# Fitting a nanobody to the greasy patch and polar rim of YgiN

This site on quinol monooxygenase YgiN, from Burkholderiales, poses a problem of mixed chemistry. Nonpolar side chains from helices and strands lie beside charged residues and exposed backbone. A binder has to cover the greasy surface while offering partners to any polar groups it cuts off from water.

Target sequence: MGKTTMVRYKTHPGHAARNAELIAQVFAALARDRPAGIRYLVLRAEDGLSFTHVATLEDGLPVHPLTSLPEFQAFVADIRTRCEVPPEQTGAEVLGRYPA

Starting nanobody: QVQLVESGGGLVQAGGSLRLSCAASGSTSGILSQGWYRQAPGKQRELVATIDFFGVKNYADSVKGRFTISRDNAKNTVYLQMNSLKPEDTAVYYCRHVLYIGGKLRTYWGQGTQVTVSS

Co-folded model of the target and the binder:
Amino acid sequence: MGKTTMVRYKTHPGHAARNAELIAQVFAALARDRPAGIRYLVLRAEDGLSFTHVATLEDGLPVHPLTSLPEFQAFVADIRTRCEVPPEQTGAEVLGRYPA
Amino acid sequence: QVQLVESGGGLVQAGGSLRLSCAASGSTSGILSQGWYRQAPGKQRELVATIDFFGVKNYADSVKGRFTISRDNAKNTVYLQMNSLKPEDTAVYYCRHVLYIGGKLRTYWGQGTQVTVSS
């Protein structure tokens, strides 16, 4: 059983493309390293500016699969300067997933 | 440069409550992890609670159900609510932040705040 979190923010209009590029680098690194214990989905809303991250992390992992990743650290480094609405984190309960 | 300042420590009777605050100054973009550690006299510093970028919380077994970590991103402040305090919670409590800043990971510690729980 893992813990699920939503992170939501809205970038400034000129920063959404860079934000998406940084996210693409994170997912390339995940595909390369294939760390266990994480499910991770990132969405860009139809307004082109609003982003939602949904992450489920297993309990008791010896190394955090995202915050230890250099590409994720680079994504986080200046995220507040990219955003007109800064990141806000909310815990969540997964009620269902299909396919599983 | 990031500086961390703890507040809210003090003397309290067993069973009482305290709320610690850790205010960060300087650049606070790049935060990967924030947490509280404590060190009792003659003991090694130990983890109490952490909260990561996603808001995922982790607690030492000795404090689960009694302590709650939280944060206010707008105020750059992390809190530790300590309920049902016991004499064994007596320690200096330190705030710790891990940030990616200036192209590398950096760890910052506060100077500590004393919590004393009397029987």

Every structure and effect on binding here is a computed, presumably sensible guess, and none is measured. Numbering runs sequentially along each chain, without an antibody scheme.

At the start, the binder's CDR1 loop rests Leu32 against a helical stretch of the target, CDR2 reaches toward both helices and strands with Phe53 and Phe54, and CDR3 contributes Tyr100 and Leu105. Each edit is made to the working design, meaning the best binder so far.

## Design 1

Q: What happens with Leu32Val in CDR1 and Tyr100Phe in CDR3?

A: The calculation strongly disfavors the pair. Leu32 originally lies against target Thr67, Phe72, Gln73 and Val76, and Tyr100 against target Gln73, Ala74 and Ala77. With the leucine shortened and the hydroxyl gone, no reliable complex emerges, and neither edit can be singled out.

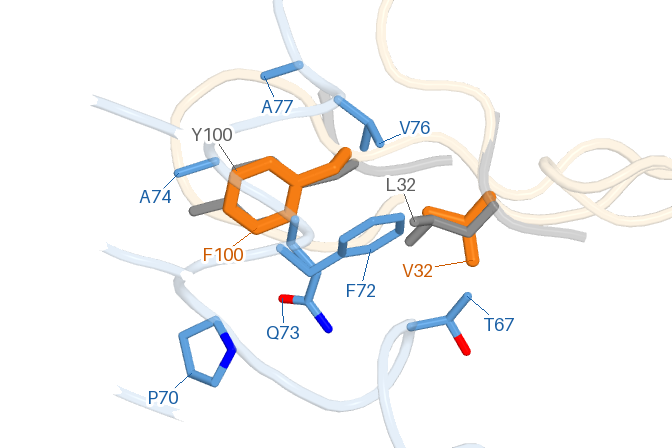
Leu32Val and Tyr100Phe near target Phe72, Gln73 and Val76, with old side chains gray, new ones orange and target residues blue. Throughout, dashed lines are the polar contacts of just the one model drawn; only those that persist from model to model count as bonds in the text.

## Design 2

Q: How does Thr28Ile in CDR1 fare alongside Tyr100Val?

A: This design is favored, and both edits enter the working design. Where Thr28 only grazes target Arg80, Ile28 hydrogen-bonds to it through the binder backbone. The smaller Val100 gives up target Ala74 but keeps Gln73 and Ala77. Binder Phe53 also gains target Phe75 and Ile79, so the pair may help the loops settle against the helical surface.

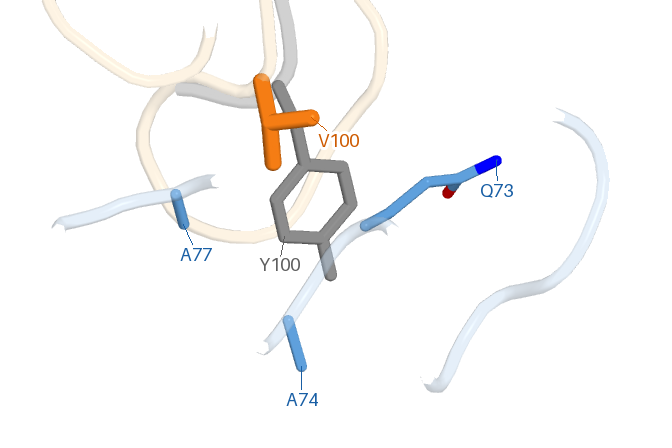
Tyr100Val beside target Gln73, Ala74 and Ala77.

## Design 3

Q: What about Ile28Gln and Gly30Ala, both in CDR1?

A: Together they are strongly disfavored. Gln28 loses the backbone hydrogen bond to target Arg80. Gly30 bonds backbone to backbone with target Val76 and Ala77, whereas Ala30 merely rests on them, and binder Phe53 loses target Val7. The added methyl may obstruct a close approach, though either edit could be responsible.

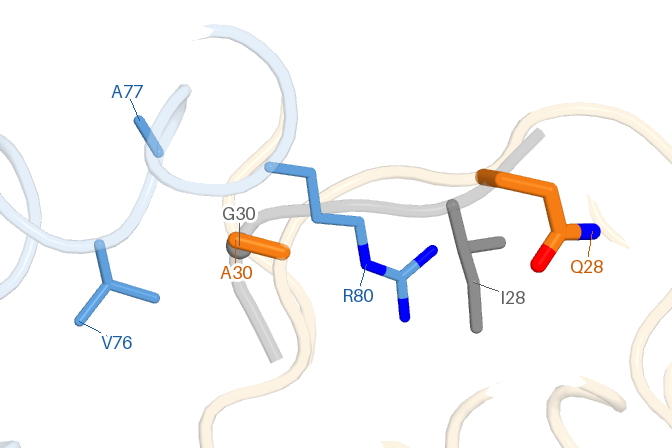
Ile28Gln and Gly30Ala with target Val76, Ala77 and Arg80.

## Design 4

Q: How does CDR2 respond to Phe54Ile and Lys57Asn?

A: The calculation disfavors this combination. Ile54 retains the ring's contacts with target Val7, Tyr40, Ala55 and Phe72, but trades His64 and Leu66 for Thr5 and His53. Asn57 loses the backbone hydrogen bond that Lys57 makes to target Lys3. New contacts from binder Asp52 and Phe53 apparently do not compensate.

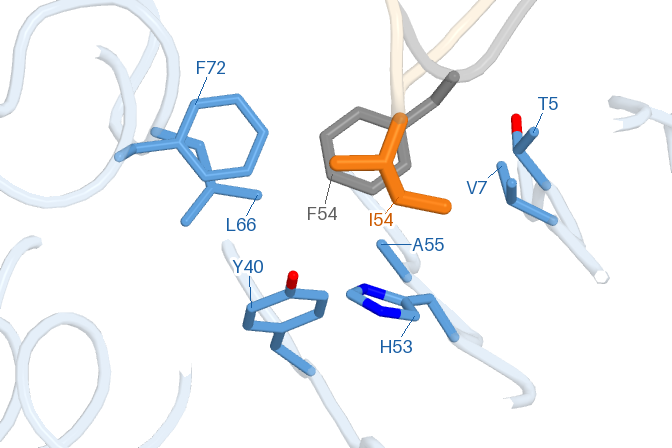
Phe54Ile among target Val7, Tyr40, Ala55 and Phe72.

## Design 5

Q: What does Leu105Phe do in CDR3?

A: It is strongly disfavored. Leu105 leans on target Gln73, and with phenylalanine the binder cannot be placed with confidence. The rigid ring may be too bulky, but that modest contact does not explain so large an effect.

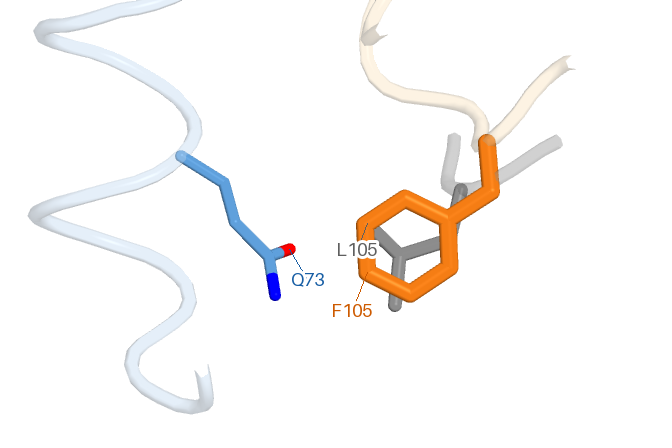
Leu105Phe next to target Gln73.

## Design 6

Q: What follows from adding a hydroxyl with Phe54Tyr?

A: The calculation comes out strongly against it. Tyr54 keeps most of the ring's contacts and adds a hydrogen bond to target Tyr40, while losing target His64. Stripping water from a hydroxyl in these largely nonpolar surroundings may cost more than the new bond repays.

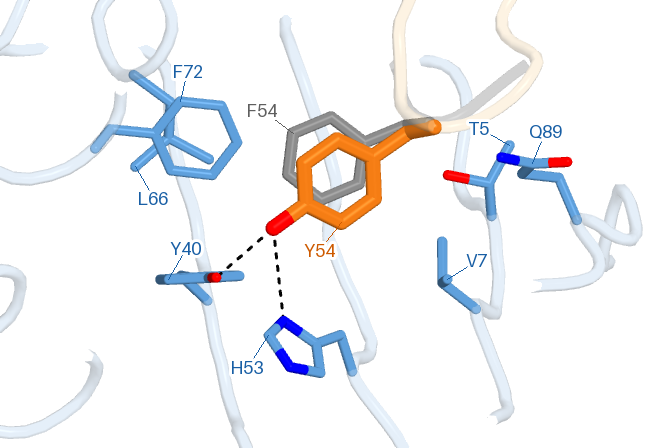
Phe54Tyr amid target Val7, Tyr40, Leu66 and Phe72.

## Design 7

Q: What comes of introducing charges with Ser29Asp in CDR1 and Asn58Arg in CDR2?

A: The pair is strongly favored, and both edits carry forward. Ser29 hydrogen-bonds to the backbone of target Ala77. Asp29 instead bonds to the backbone of target Ile79, Arg80 and Thr81, and to the Thr81 side chain. Its carboxylate plausibly suits exposed backbone NH groups in this helical segment.

Arg58 moves from asparagine's faint touch on target Lys3 to brushing Leu57, Leu61 and His64, while binder Gly30 and Lys57 lose backbone bonds to target Val76 and Lys3. The contacts point toward Asp29, but its contribution is not isolated.

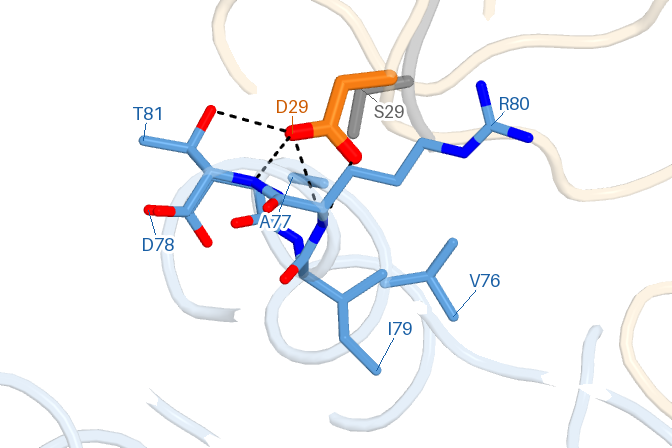
Ser29Asp along the target stretch from Val76 to Thr81.

## Design 8

Q: Does Ser33Arg in CDR1 change anything?

A: It is favored by the calculation and joins the working design. Ser33 has no lasting target contact and Arg33 only skims target Thr67, so the benefit may be indirect. Binder Arg58 now hydrogen-bonds to the backbone of target loop residues Leu61 and Pro62, and binder Val56 meets target Leu57, although binder Asp52 loses its bond to target His64.

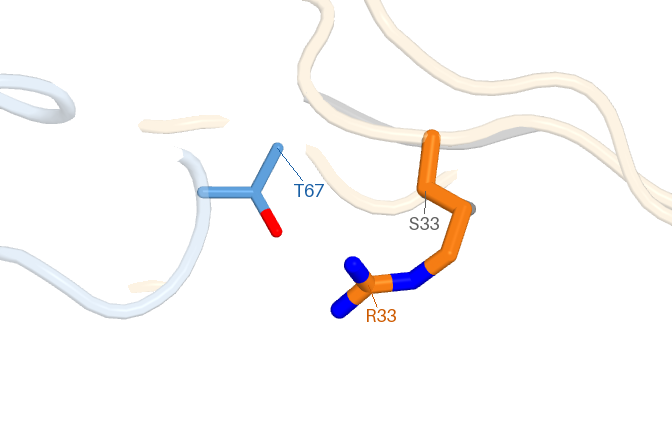
Ser33Arg near target Thr67.

## Design 9

Q: What is the effect of Phe53Leu in CDR2?

A: This edit is strongly disfavored. Phe53 spans target Val7, Phe72, Phe75, Val76 and Ile79, and its backbone bonds to target Gln89. Leucine keeps only Phe72 and Val76 of these, and binder Ile28, Leu32 and Arg58 lose contacts too. The broad ring seems necessary to bridge strand and helix.

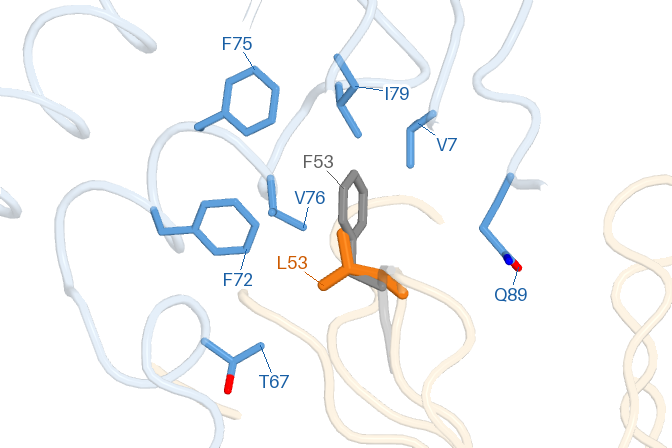
Phe53Leu facing target Val7, Phe72, Phe75, Val76 and Ile79.

## Design 10

Q: And if Phe53Leu comes with Leu105Ser?

A: The calculation strongly disfavors this too, and finds no trustworthy arrangement. The edits shrink both the ring on the target's greasy patch and the side chain against target Gln73. Since Phe53Leu is costly alone, serine's share is unknown.

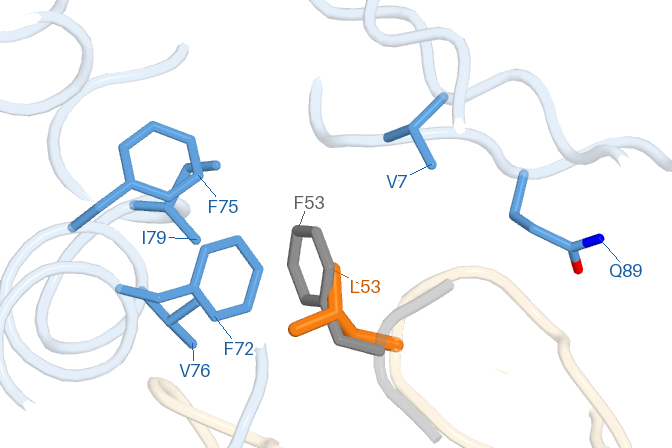
Phe53Leu with target Val7, Phe72, Phe75 and Gln89.

## Design 11

Q: How does the neighboring edit Phe54Leu compare?

A: The calculation is about indifferent, so Phe54 stays. Leu54 keeps the backbone bond to target Thr5 and the packing against Ala55 and Phe72, but loses target Val7, Tyr40, His64 and Leu66. Binder Asp52 regains target His64 and binder Phe53 reaches target Pro87, perhaps offsetting these and other losses. A smaller nonpolar side chain appears tolerable here.

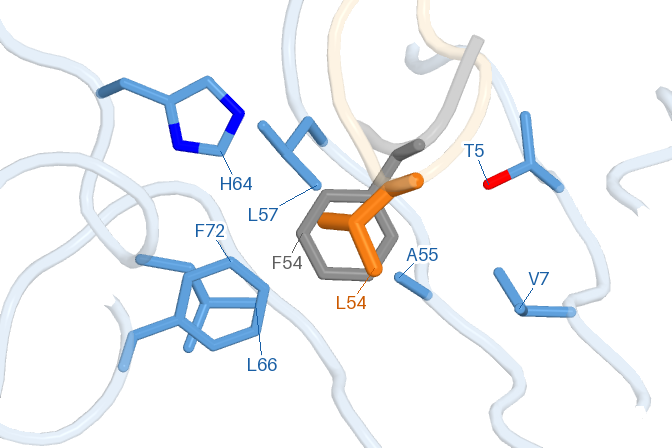
Phe54Leu beside target Thr5, Ala55 and Phe72.

## Design 12

Q: Where does Leu32Arg lead?

A: It is strongly disfavored, and no dependable complex is predicted. Leu32 covers a surface that includes target Phe72 and Val76, which would probably offer a charged group little in exchange for its water.

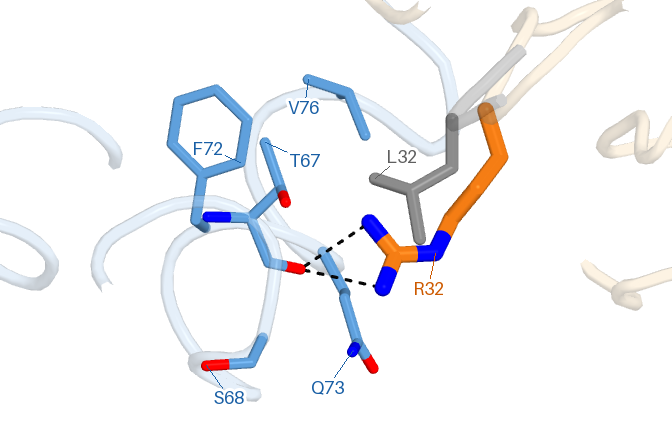
Leu32Arg against target Thr67, Phe72, Gln73 and Val76.

## Design 13

Q: What do Ile31Leu in CDR1 and Lys104Gly in CDR3 bring?

A: They come out roughly neutral and are not kept. Either side chain at binder position 31 scarcely reaches target Val76, and position 104 has no persistent target contact before or after, leaving little to gain or lose.

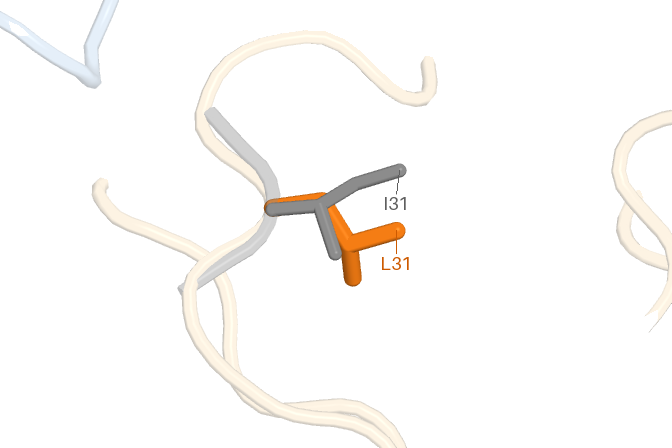
Ile31Leu, with no target residue close enough to draw.

## Design 14

Q: How do the CDR1 edits Asp29Tyr and Ile31Tyr turn out?

A: The calculation strongly disfavors them. Tyr29 makes backbone bonds with target Ile79 and Arg80 but lacks aspartate's hydrogen bonds to Thr81, while position 31 stays marginal. Binder Ile28, Gly30 and Arg58 also lose hydrogen bonds. Removing the carboxylate is a plausible cause, though the bulk of Tyr31 may contribute.

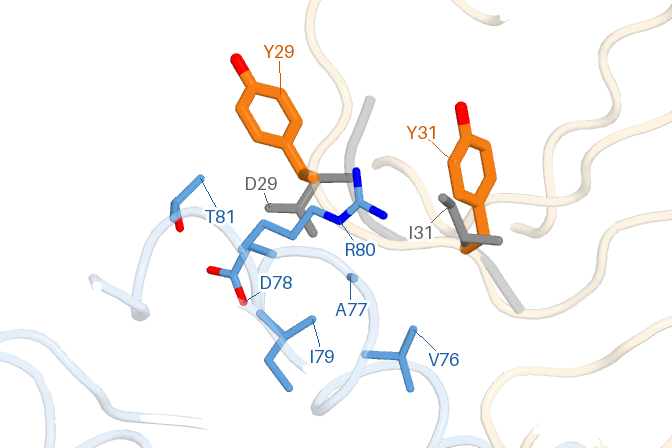
Asp29Tyr and Ile31Tyr along target Val76 through Thr81.

## Design 15

Q: What happens when Arg58Trp accompanies Val100Asn?

A: The result is disfavored. Trp58 lies against target Gly60, Leu61 and Pro62 without arginine's hydrogen bonds to that loop's backbone. Asn100 keeps valine's contacts and adds a bond to the backbone of target Gln73, but binder Asn76 loses its bond to target Arg80. The losses may outweigh the gain, and the edits cannot be separated.

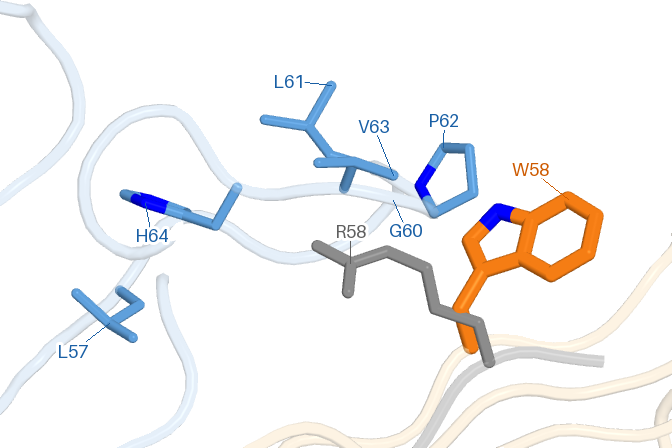
Arg58Trp by the target loop around Leu61, Pro62 and Val63.

## Design 16

Q: What about Gly30Asn combined with Phe54Tyr?

A: This pairing is strongly disfavored, leaving the binder's placement uncertain. Beforehand, Gly30 bonds to the backbone of target Ala77, and Phe54 sits among target Val7, Leu66 and Phe72. Tyrosine alone is costly in an earlier design, so this says little about Asn30.

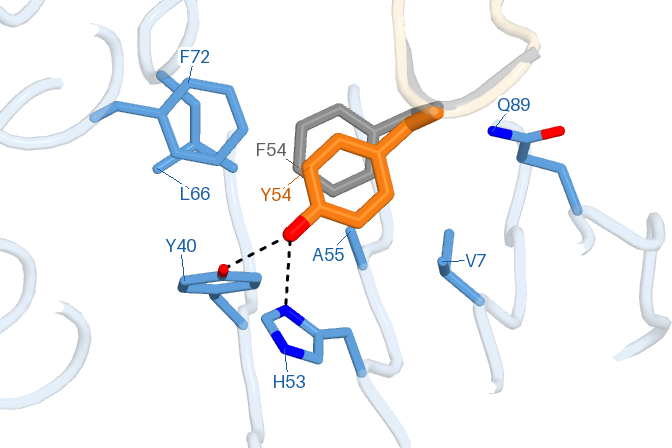
Phe54Tyr near target Val7, Tyr40, Ala55 and Phe72.

## Design 17

Q: What does Lys104Gly do by itself?

A: The calculation shows no clear preference, and Lys104 remains. Neither residue engages the target steadily, which fits the neutral result when this edit comes with Ile31Leu.

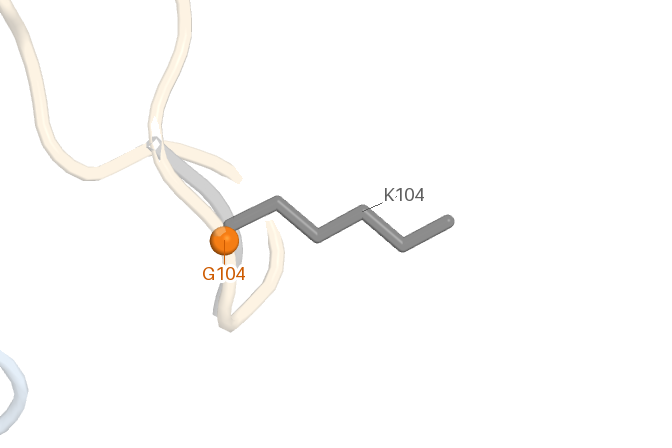
Lys104Gly, with no target residue near enough to show.

## Design 18

Q: How do Ile28Leu and Phe54Asp fare together?

A: They are strongly disfavored. Leu28 loses the backbone bond to target Arg80. Asp54 hydrogen-bonds to target Thr5 and His64 but abandons the ring's nonpolar packing, and binder Phe53 shifts from target Val7 and Phe75 toward His64 and Leu66. A charge in this greasy spot is probably costly, although Leu28 may share the blame.

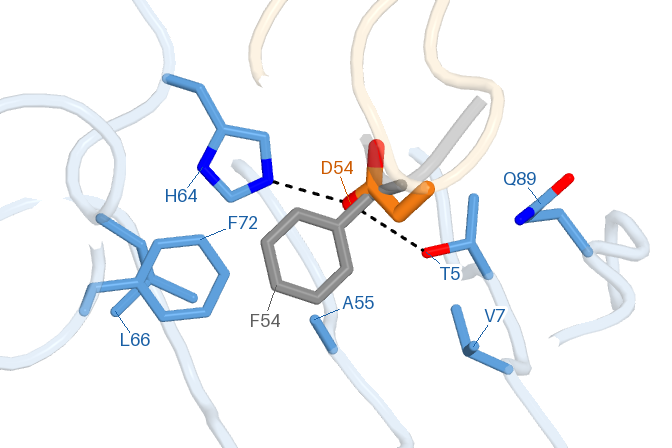
Phe54Asp among target Thr5, Val7, His64 and Leu66.

## The resulting nanobody

The best overall is Design 8, which carries Thr28Ile, Ser29Asp, Ser33Arg, Asn58Arg and Tyr100Val. The calculation strongly favors it over the start and predicts its interface with confidence.

Final sequence: QVQLVESGGGLVQAGGSLRLSCAASGSIDGILRQGWYRQAPGKQRELVATIDFFGVKRYADSVKGRFTISRDNAKNTVYLQMNSLKPEDTAVYYCRHVLVIGGKLRTYWGQGTQVTVSS

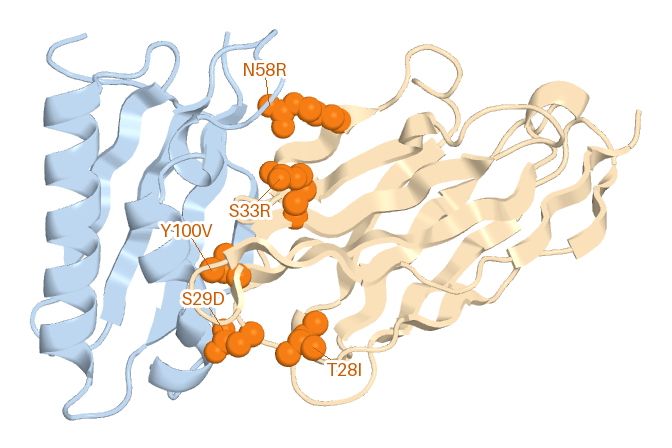
The whole final complex, with the target pale blue, the binder pale orange and side chains that differ from the start as orange spheres.

## What this target wants from a binder

The predictions favor a nonpolar center made of binder Leu32, Phe53 and Phe54, gathered around target Phe72. Position 53 prefers its ring to leucine, whereas position 54 accepts either. Nearby, binder Val100 and Leu105 provide aliphatic cover for target Gln73.

At the rim, the favored designs hydrogen-bond to the target's backbone. Binder Asp29 and Gly30 engage the target stretch from Ala77 to Thr81, and binder Arg58 reaches target Leu61 and Pro62 once the binder also carries Arg33. Target Arg80 is held by the binder's Ile28 backbone and framework residues Asn73 and Asn76.

The predictions argue against arginine at binder position 32, tyrosine at 54 and phenylalanine at 105. With less certainty, because the edits come in pairs, they also discourage putting a charge at 54, enlarging Gly30, or replacing Asp29 or Arg58 with aromatic residues.